The target is a RidA family protein from the Bacteroidota/Chlorobiota group.

Target sequence: MSKRINITTGSPWEDKVGYSRAVQVGNIIEVSGTTATDKEGNIVGVNDLYLQTKTIIETVKNVLEDMGSSLKHVVRTRIYTTDISRWEEIGKAHGEFFSTIKPATAMVEISRLVNPDMLVEIEFTAITE

Starting minibinder: QDDDEHVWLRLIFLDDGRHFLVKEEEQKDGSLVVLGVVLSMTSGEYMSFPTLEEAKAAAERLR

In silico complex, binder last:
């Protein structure tokens, strides 16, 4: 039984660019790159990498729970930051959620994100069962 | 039952910070129309409503 579930938010950019909040096929869940943005589009934790990272993970935790999953199913995180020299702030927040789950993880520096106040973006893969 | 099934869910945010999923159906023109409020991701059960407005009102009552 092969089933594809697309989670959308109704954002016009989802239709224009052609993307979803998350996609699940069978037991594999791919969560789109997430930034610390509230529902009004404001950055949560300006200049605060720890808070931005925490906010991202809390957001994705809620998405996974809505899909009947949880952070326990996360097998991979990919972390894109504009300032790799501050990796320890990101690592602290990430560790607070994943210290016992220990997903396969990459963290790399990138030139910029779509808003200069976004310091980090994270994408997640979860596998249920 | 190896036929591929494509399910569209829309995440809706309530004013009190709660959120829920609405099941939608893709039309021939690519647009999505509301089927109802998702009650269980495990079972696939949903409660039918013809509009997003009705689905939101129902979700507020499901507290």

All structures and effects on binding described here are computed predictions, and none has been measured in a laboratory.

## Variant 1

What does L9I+L14P do to the starting design, which serves as the first template?

Prediction: Computed binding goes down sharply, and no reliable bound arrangement emerges. In the template's first strand, L9 rests against target I5 and I7 and forms backbone hydrogen bonds with target N6 and T8, while L14 only grazes target K39. Proline lacks a backbone NH and may disrupt the strand, although the two replacements are not separated here. Neither is kept.

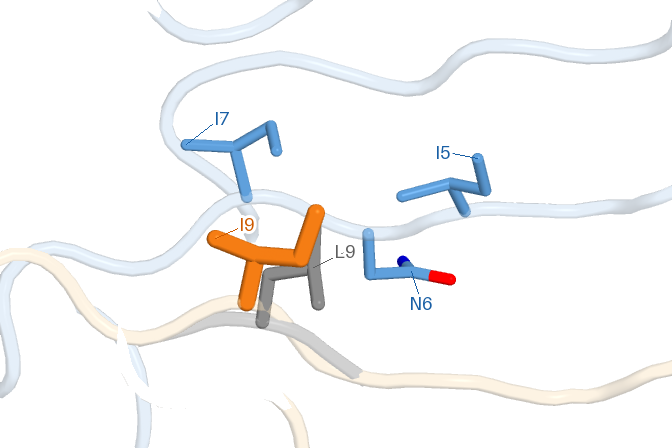
L9I is shown with the old side chain in gray, the new one in orange, and target I5, N6 and I7 in blue. Only one of the repeated predictions is pictured each time, with dashes for its possible hydrogen bonds; a bond that most other predictions lack is treated as absent in the text.

## Variant 2

How does M41W, in the binder's third strand, fare?

Prediction: It is expected to help, and this variant becomes the template. M41 lies against target M67, whereas the tryptophan has no consistent partner on the target. Elsewhere, binder L11 gains contact with target I7, binder V7 loses its packing with target K3 and I5, and binder L9 loses a hydrogen bond to target T8. These shifts do not readily explain the improvement.

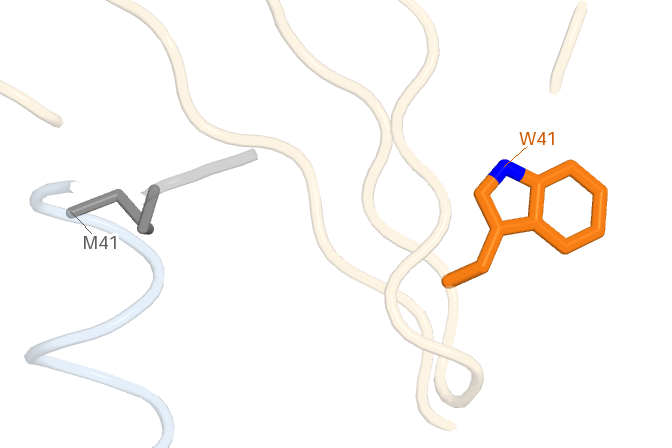
M41W is shown with the old binder laid onto the new pose and no target residue near enough to draw.

## Variant 3

What follows from V7E in the first strand?

Prediction: Predicted affinity falls steeply. The backbone of V7 pairs with target R4 and N6, but with glutamate the binder cannot be placed with confidence. A charge is probably unwelcome beside hydrophobic target I5, and glutamate also favors strands less than valine does. The template keeps V7.

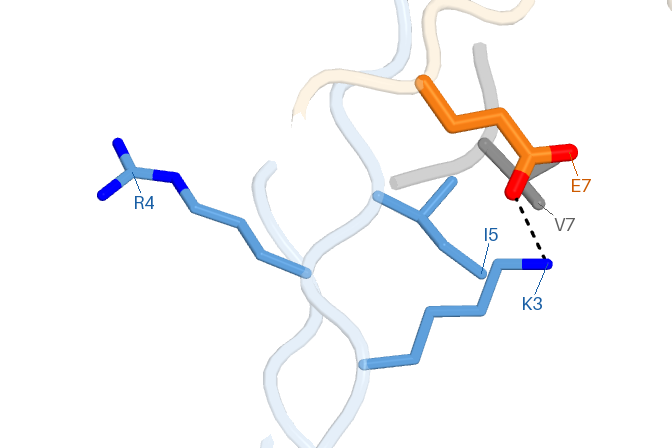
V7E appears beside target K3, R4 and I5.

## Variant 4

Does E5T, near the start of that strand, make a difference?

Prediction: Computed binding holds about level. Threonine gives up the salt bridge from E5 to target K3, but still packs against that lysine and keeps the backbone bonds to target S2 and R4. Binder V7 also regains contact with target I5. The salt bridge thus seems dispensable, at least with a strand-friendly substitute. The template is unchanged.

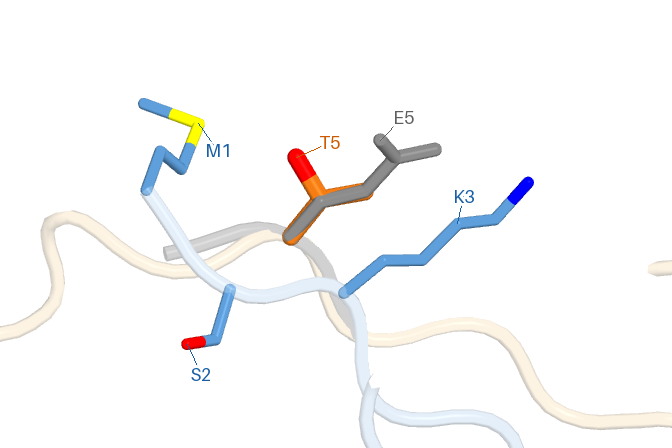
E5T is drawn with target M1, S2 and K3.

## Variant 5

What is the effect of L11A+F13Y, further along the first strand?

Prediction: The pair is expected to hurt, and it leaves the binding geometry uncertain. L11 covers target I7 and T9 and pairs its backbone with target T8, while F13 only brushes target T9 and K39. Shrinking leucine to alanine plausibly removes useful packing, though the added tyrosine hydroxyl could also contribute. Both replacements are dropped.

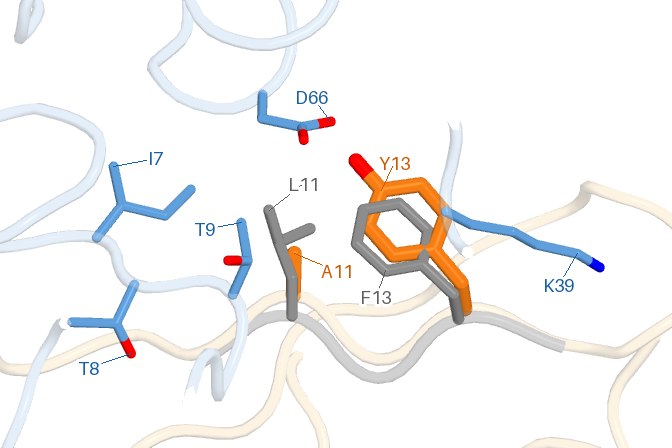
L11A+F13Y is shown with target I7, T8, T9, K39 and D66.

## Variant 6

What happens when E5N puts a short amide in the first strand?

Prediction: Predicted affinity falls, so E5 stays. The glutamate pairs with the backbone of target S2 and R4 and engages target K3, whereas asparagine yields no dependable complex. Lost charge alone is an unlikely cause, since threonine is tolerated. Asparagine's weak preference for strands may matter more.

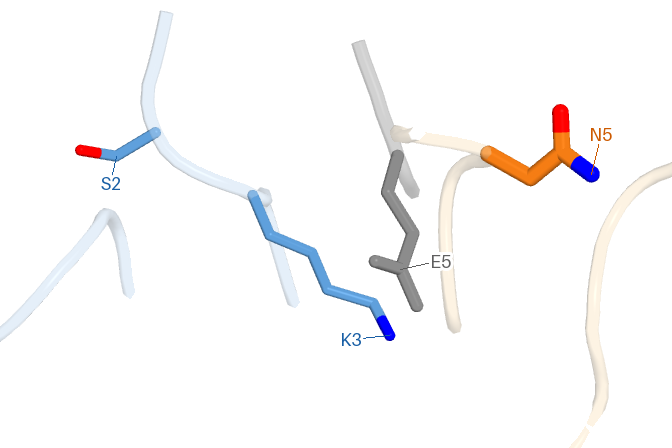
E5N appears next to target S2 and K3.

## Variant 7

And what about E5H at the same position?

Prediction: Computed binding goes down, and the replacement is set aside. No trustworthy structure shows what becomes of the contacts with target S2, K3 and R4. Histidine's ring may fit alongside target K3 less easily than flexible glutamate or compact threonine.

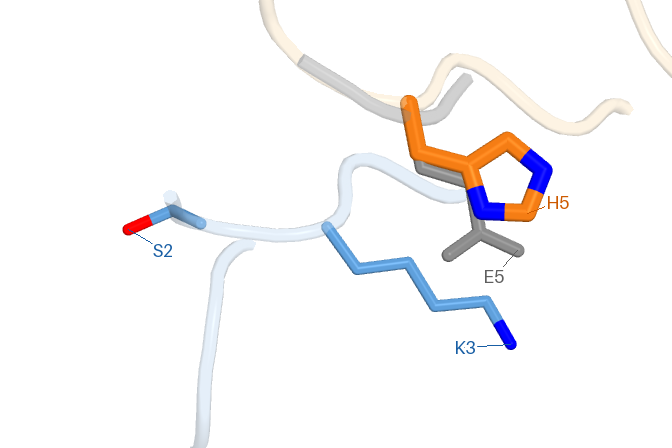
E5H is pictured with target S2 and K3.

## Variant 8

How does the template respond to V7I+S40R, in the first and third strands?

Prediction: Predicted affinity rises greatly, and both replacements enter the template. Binder I7 retains the backbone bonds to target R4 and N6, and its larger side chain reaches target I5. Where S40 hardly meets target D66, arginine lies against it and forms salt bridges with both E65 and D66 on the target helix. The bridge between binder E5 and target K3 is lost. Added hydrophobic packing and complementary charge are both plausible causes, and their shares cannot be separated.

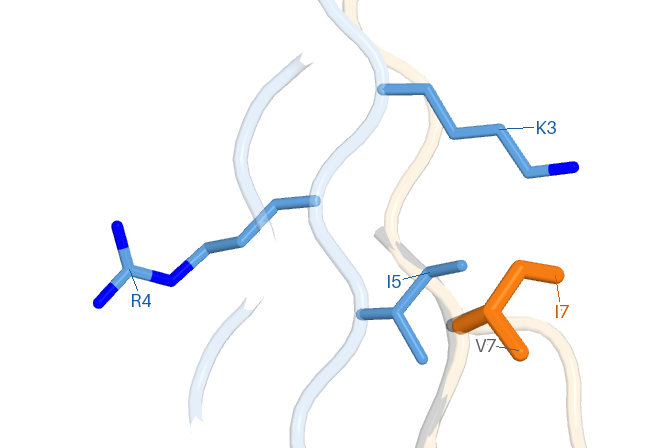
V7I is shown alongside target K3, R4 and I5.

## Variant 9

What comes of L11F+L14K in the first strand?

Prediction: This pair is expected to hurt badly, with no convincing placement of the binder. L11 fits against target I7 and T9, where a rigid phenyl ring may be too bulky. L14 is at the fringe of target K39, so a lysine there could bring like charges together. Either might be responsible, and the template retains both leucines.

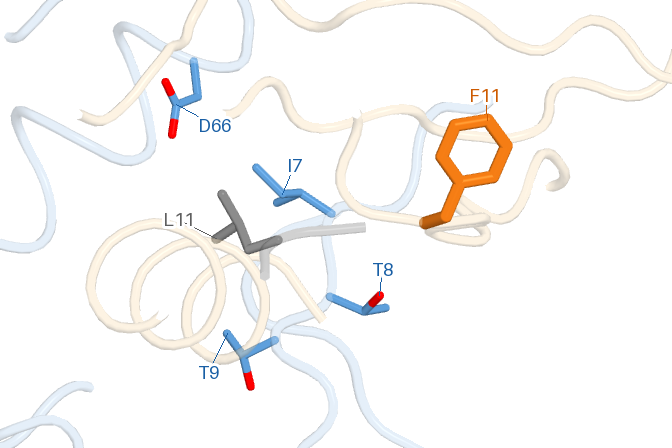
L11F is shown near target I7, T8, T9 and D66, with the variant laid onto the earlier design's pose.

## Variant 10

Where does D3F+L9I leave the design?

Prediction: Predicted affinity is essentially unchanged, and neither replacement is adopted. In the binder's opening loop, D3 has no lasting contact, while phenylalanine meets target S2, R4 and V25. Binder D4 also adds a backbone bond to target S2. I9 preserves leucine's packing with target I5 and I7 and its backbone pairing. That tolerance points toward proline as the problem in variant 1, although the templates differ.

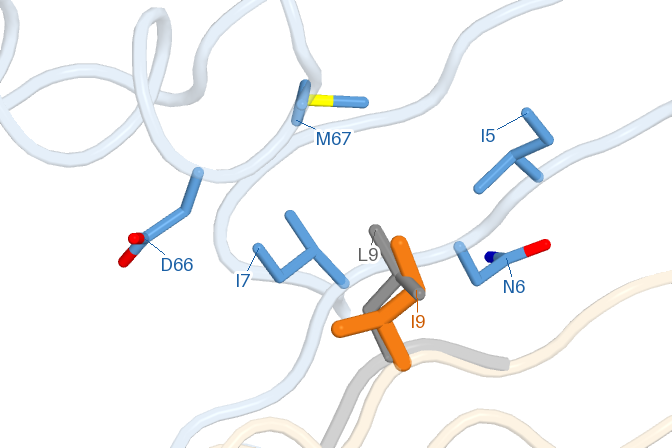
L9I is drawn among target I5, N6, I7, D66 and M67.

## Variant 11

What does H6N+W41M do?

Prediction: Computed binding goes down a long way, and the complex is no longer well defined. In the first strand, H6 leans on target R4 and hydrogen-bonds to target N6, a double role that the smaller asparagine may not fill. W41M undoes the favorable replacement of variant 2, so it may share the blame even though W41 has no stable target contact. H6 and W41 remain.

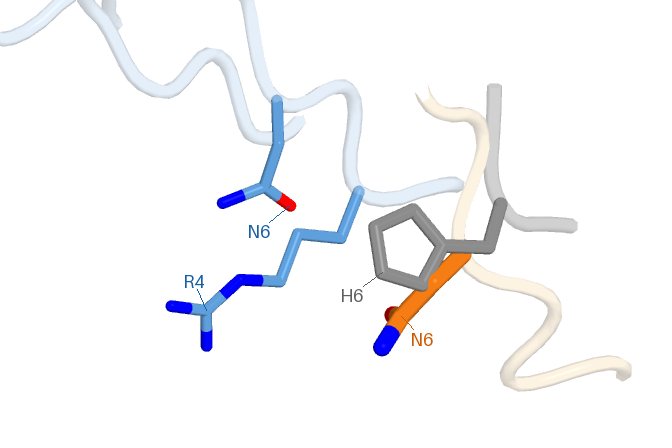
H6N appears with target R4 and N6.

## Variant 12

How does the first strand take E5S+L9N?

Prediction: Predicted affinity falls heavily, and the pair is discarded. Serine keeps the backbone pairing with target R4 but loses that with target S2, along with the packing against target K3. Asparagine keeps the backbone bonds of L9 and its contact with target I7, yet no longer covers target I5. A polar amide probably suits these isoleucines poorly, though the loosened start of the strand may matter too.

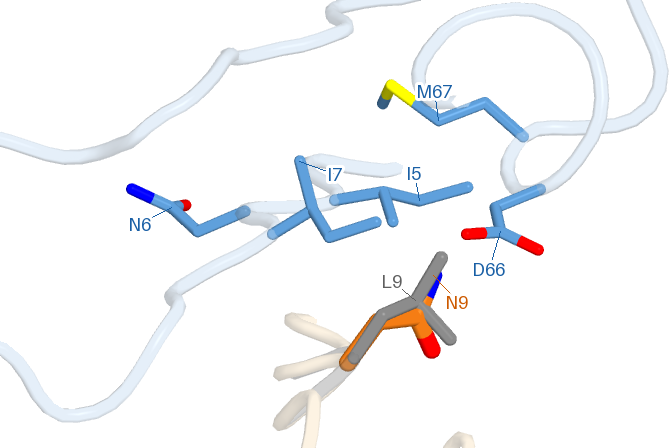
L9N is shown with target I5, N6, I7, D66 and M67.

## Variant 13

What results from the neighboring replacements E5R+H6Y?

Prediction: Together they are expected to hurt severely, so the template stands. Arginine only skims target K3, perhaps through charge repulsion, and the backbone bonds from position 5 to target S2 and R4 disappear. Tyrosine still lies against target R4 and hydrogen-bonds to it, but loses histidine's bond to target N6. Target K3 gains packing from binder I7 and a salt bridge from binder E25, apparently without making up the loss.

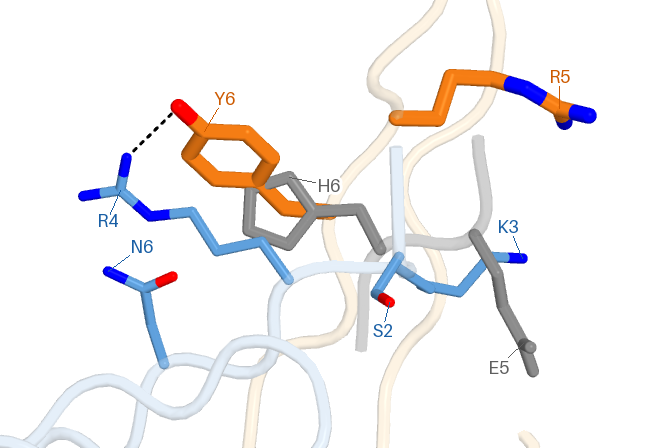
E5R+H6Y is pictured beside target S2, K3, R4 and N6.

## Variant 14

What is the outcome of D4L+L21K, in the opening loop and second strand?

Prediction: Computed binding stays much the same. D4 makes only glancing contact with target M1 and S2, whereas leucine settles against target S2 and K3. At position 21, lysine gives up contact with target I7, stays against target D66 and hydrogen-bonds to its backbone. Gains and losses may cancel, or each may be small. Neither replacement is carried forward.

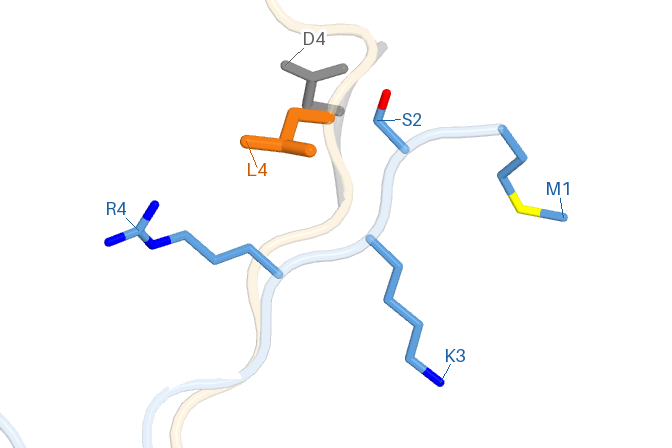
D4L is drawn with target M1, S2, K3 and R4.

## Variant 15

Does R10K, in the first strand, alter the picture?

Prediction: It is expected neither to help nor to hurt. Both side chains are long and positively charged, and both make only marginal contact with target T8, so the interface probably changes little. The template keeps R10.

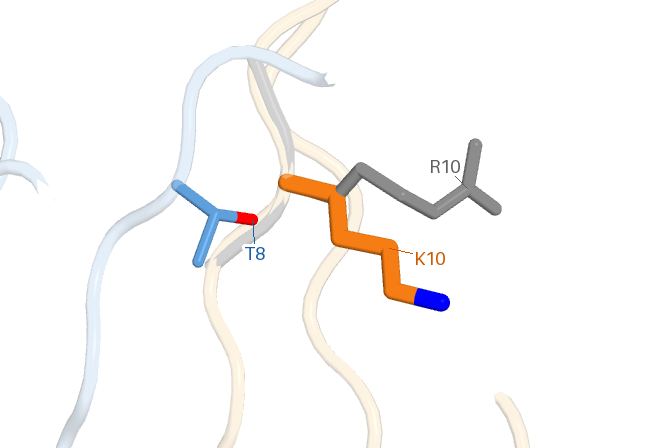
R10K appears near target T8.

## Variant 16

How does W8Y+L14Q compare with the template?

Prediction: Predicted affinity falls far below the template's, and the binder's position becomes uncertain. W8 spreads over target N6 and T8, a surface that tyrosine's smaller ring may cover less well. L14 has little contact with target K39, but it could support the binder's own fold. Every variant that replaces it fares poorly, always alongside another replacement, so the cause is unresolved. Both changes are left out.

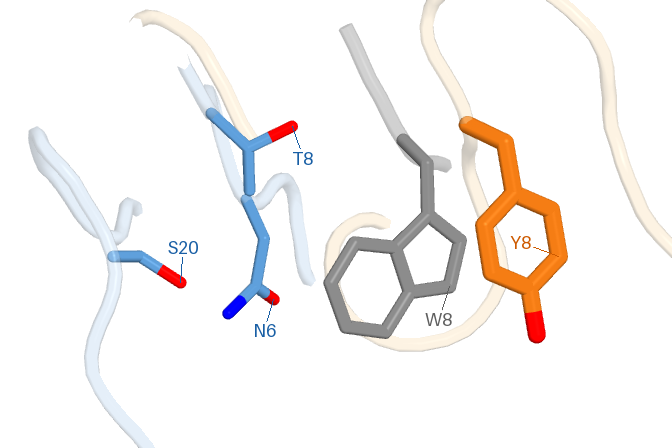
W8Y is shown with target N6, T8 and S20, with the variant laid onto the earlier design's pose.

## Variant 17

What does L21I+V38R do in the second and third strands?

Prediction: Computed binding goes up, and both replacements are kept. I21 stays against target D66 but loses leucine's contact with target I7. V38 has no regular target partner, whereas the longer arginine hydrogen-bonds to the backbone of target D66. Binder R40 also gains hydrogen bonds to target N62, and binder L11 adds packing with target T8. A fuller polar network along the helix may explain the gain, though neither replacement is tested alone.

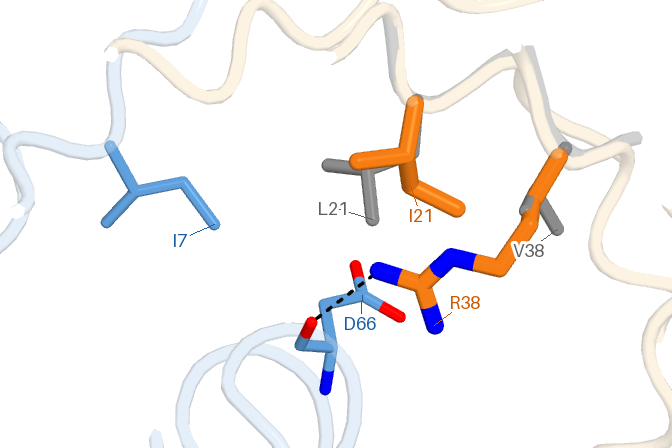
L21I+V38R is drawn beside target I7 and D66.

## What the predictions favor

The best design overall carries V7I+L21I+V38R+S40R+M41W. Its interface is modelled with confidence, and its predicted affinity is far above that of the starting design.

Final sequence: QDDDEHIWLRLIFLDDGRHFIVKEEEQKDGSLVVLGVRLRWTSGEYMSFPTLEEAKAAAERLR

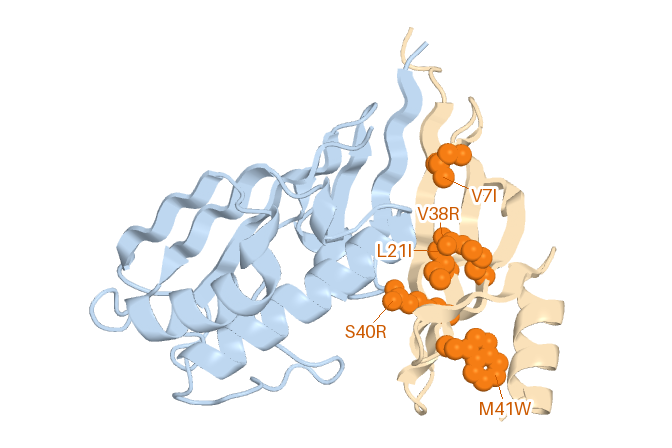
The whole final complex is shown with the target in pale blue, the binder in pale orange, and side chains that differ from the start as orange spheres.

The predictions favor a binder strand that pairs its backbone with target S2, R4, N6 and T8 through positions 5, 7, 9 and 11. Glutamate or threonine suits position 5. The others appear to need aliphatic side chains against target I5 and I7: isoleucine at 7, leucine or isoleucine at 9, and leucine at 11. Between them, binder H6 and W8 cover target R4, N6 and T8.

At the target helix, the predictions favor long, positively charged hydrogen-bond donors, with binder R38 and R40 together engaging target N62, E65 and D66. Binder H19, I21 and Y46 also meet target D66. Tryptophan is preferred to methionine at binder position 41, for reasons the contacts leave open.

The clearest replacements to avoid are V7E, E5N and E5H, each predicted to hurt by itself. Evidence from pairs is less certain, but it argues against serine or arginine at binder position 5, a polar residue at 9, a much smaller or bulkier one at 11, and replacing H6, W8 or L14. Extra hydrophobic contacts from the opening loop bring no clear computed gain in the combinations tried.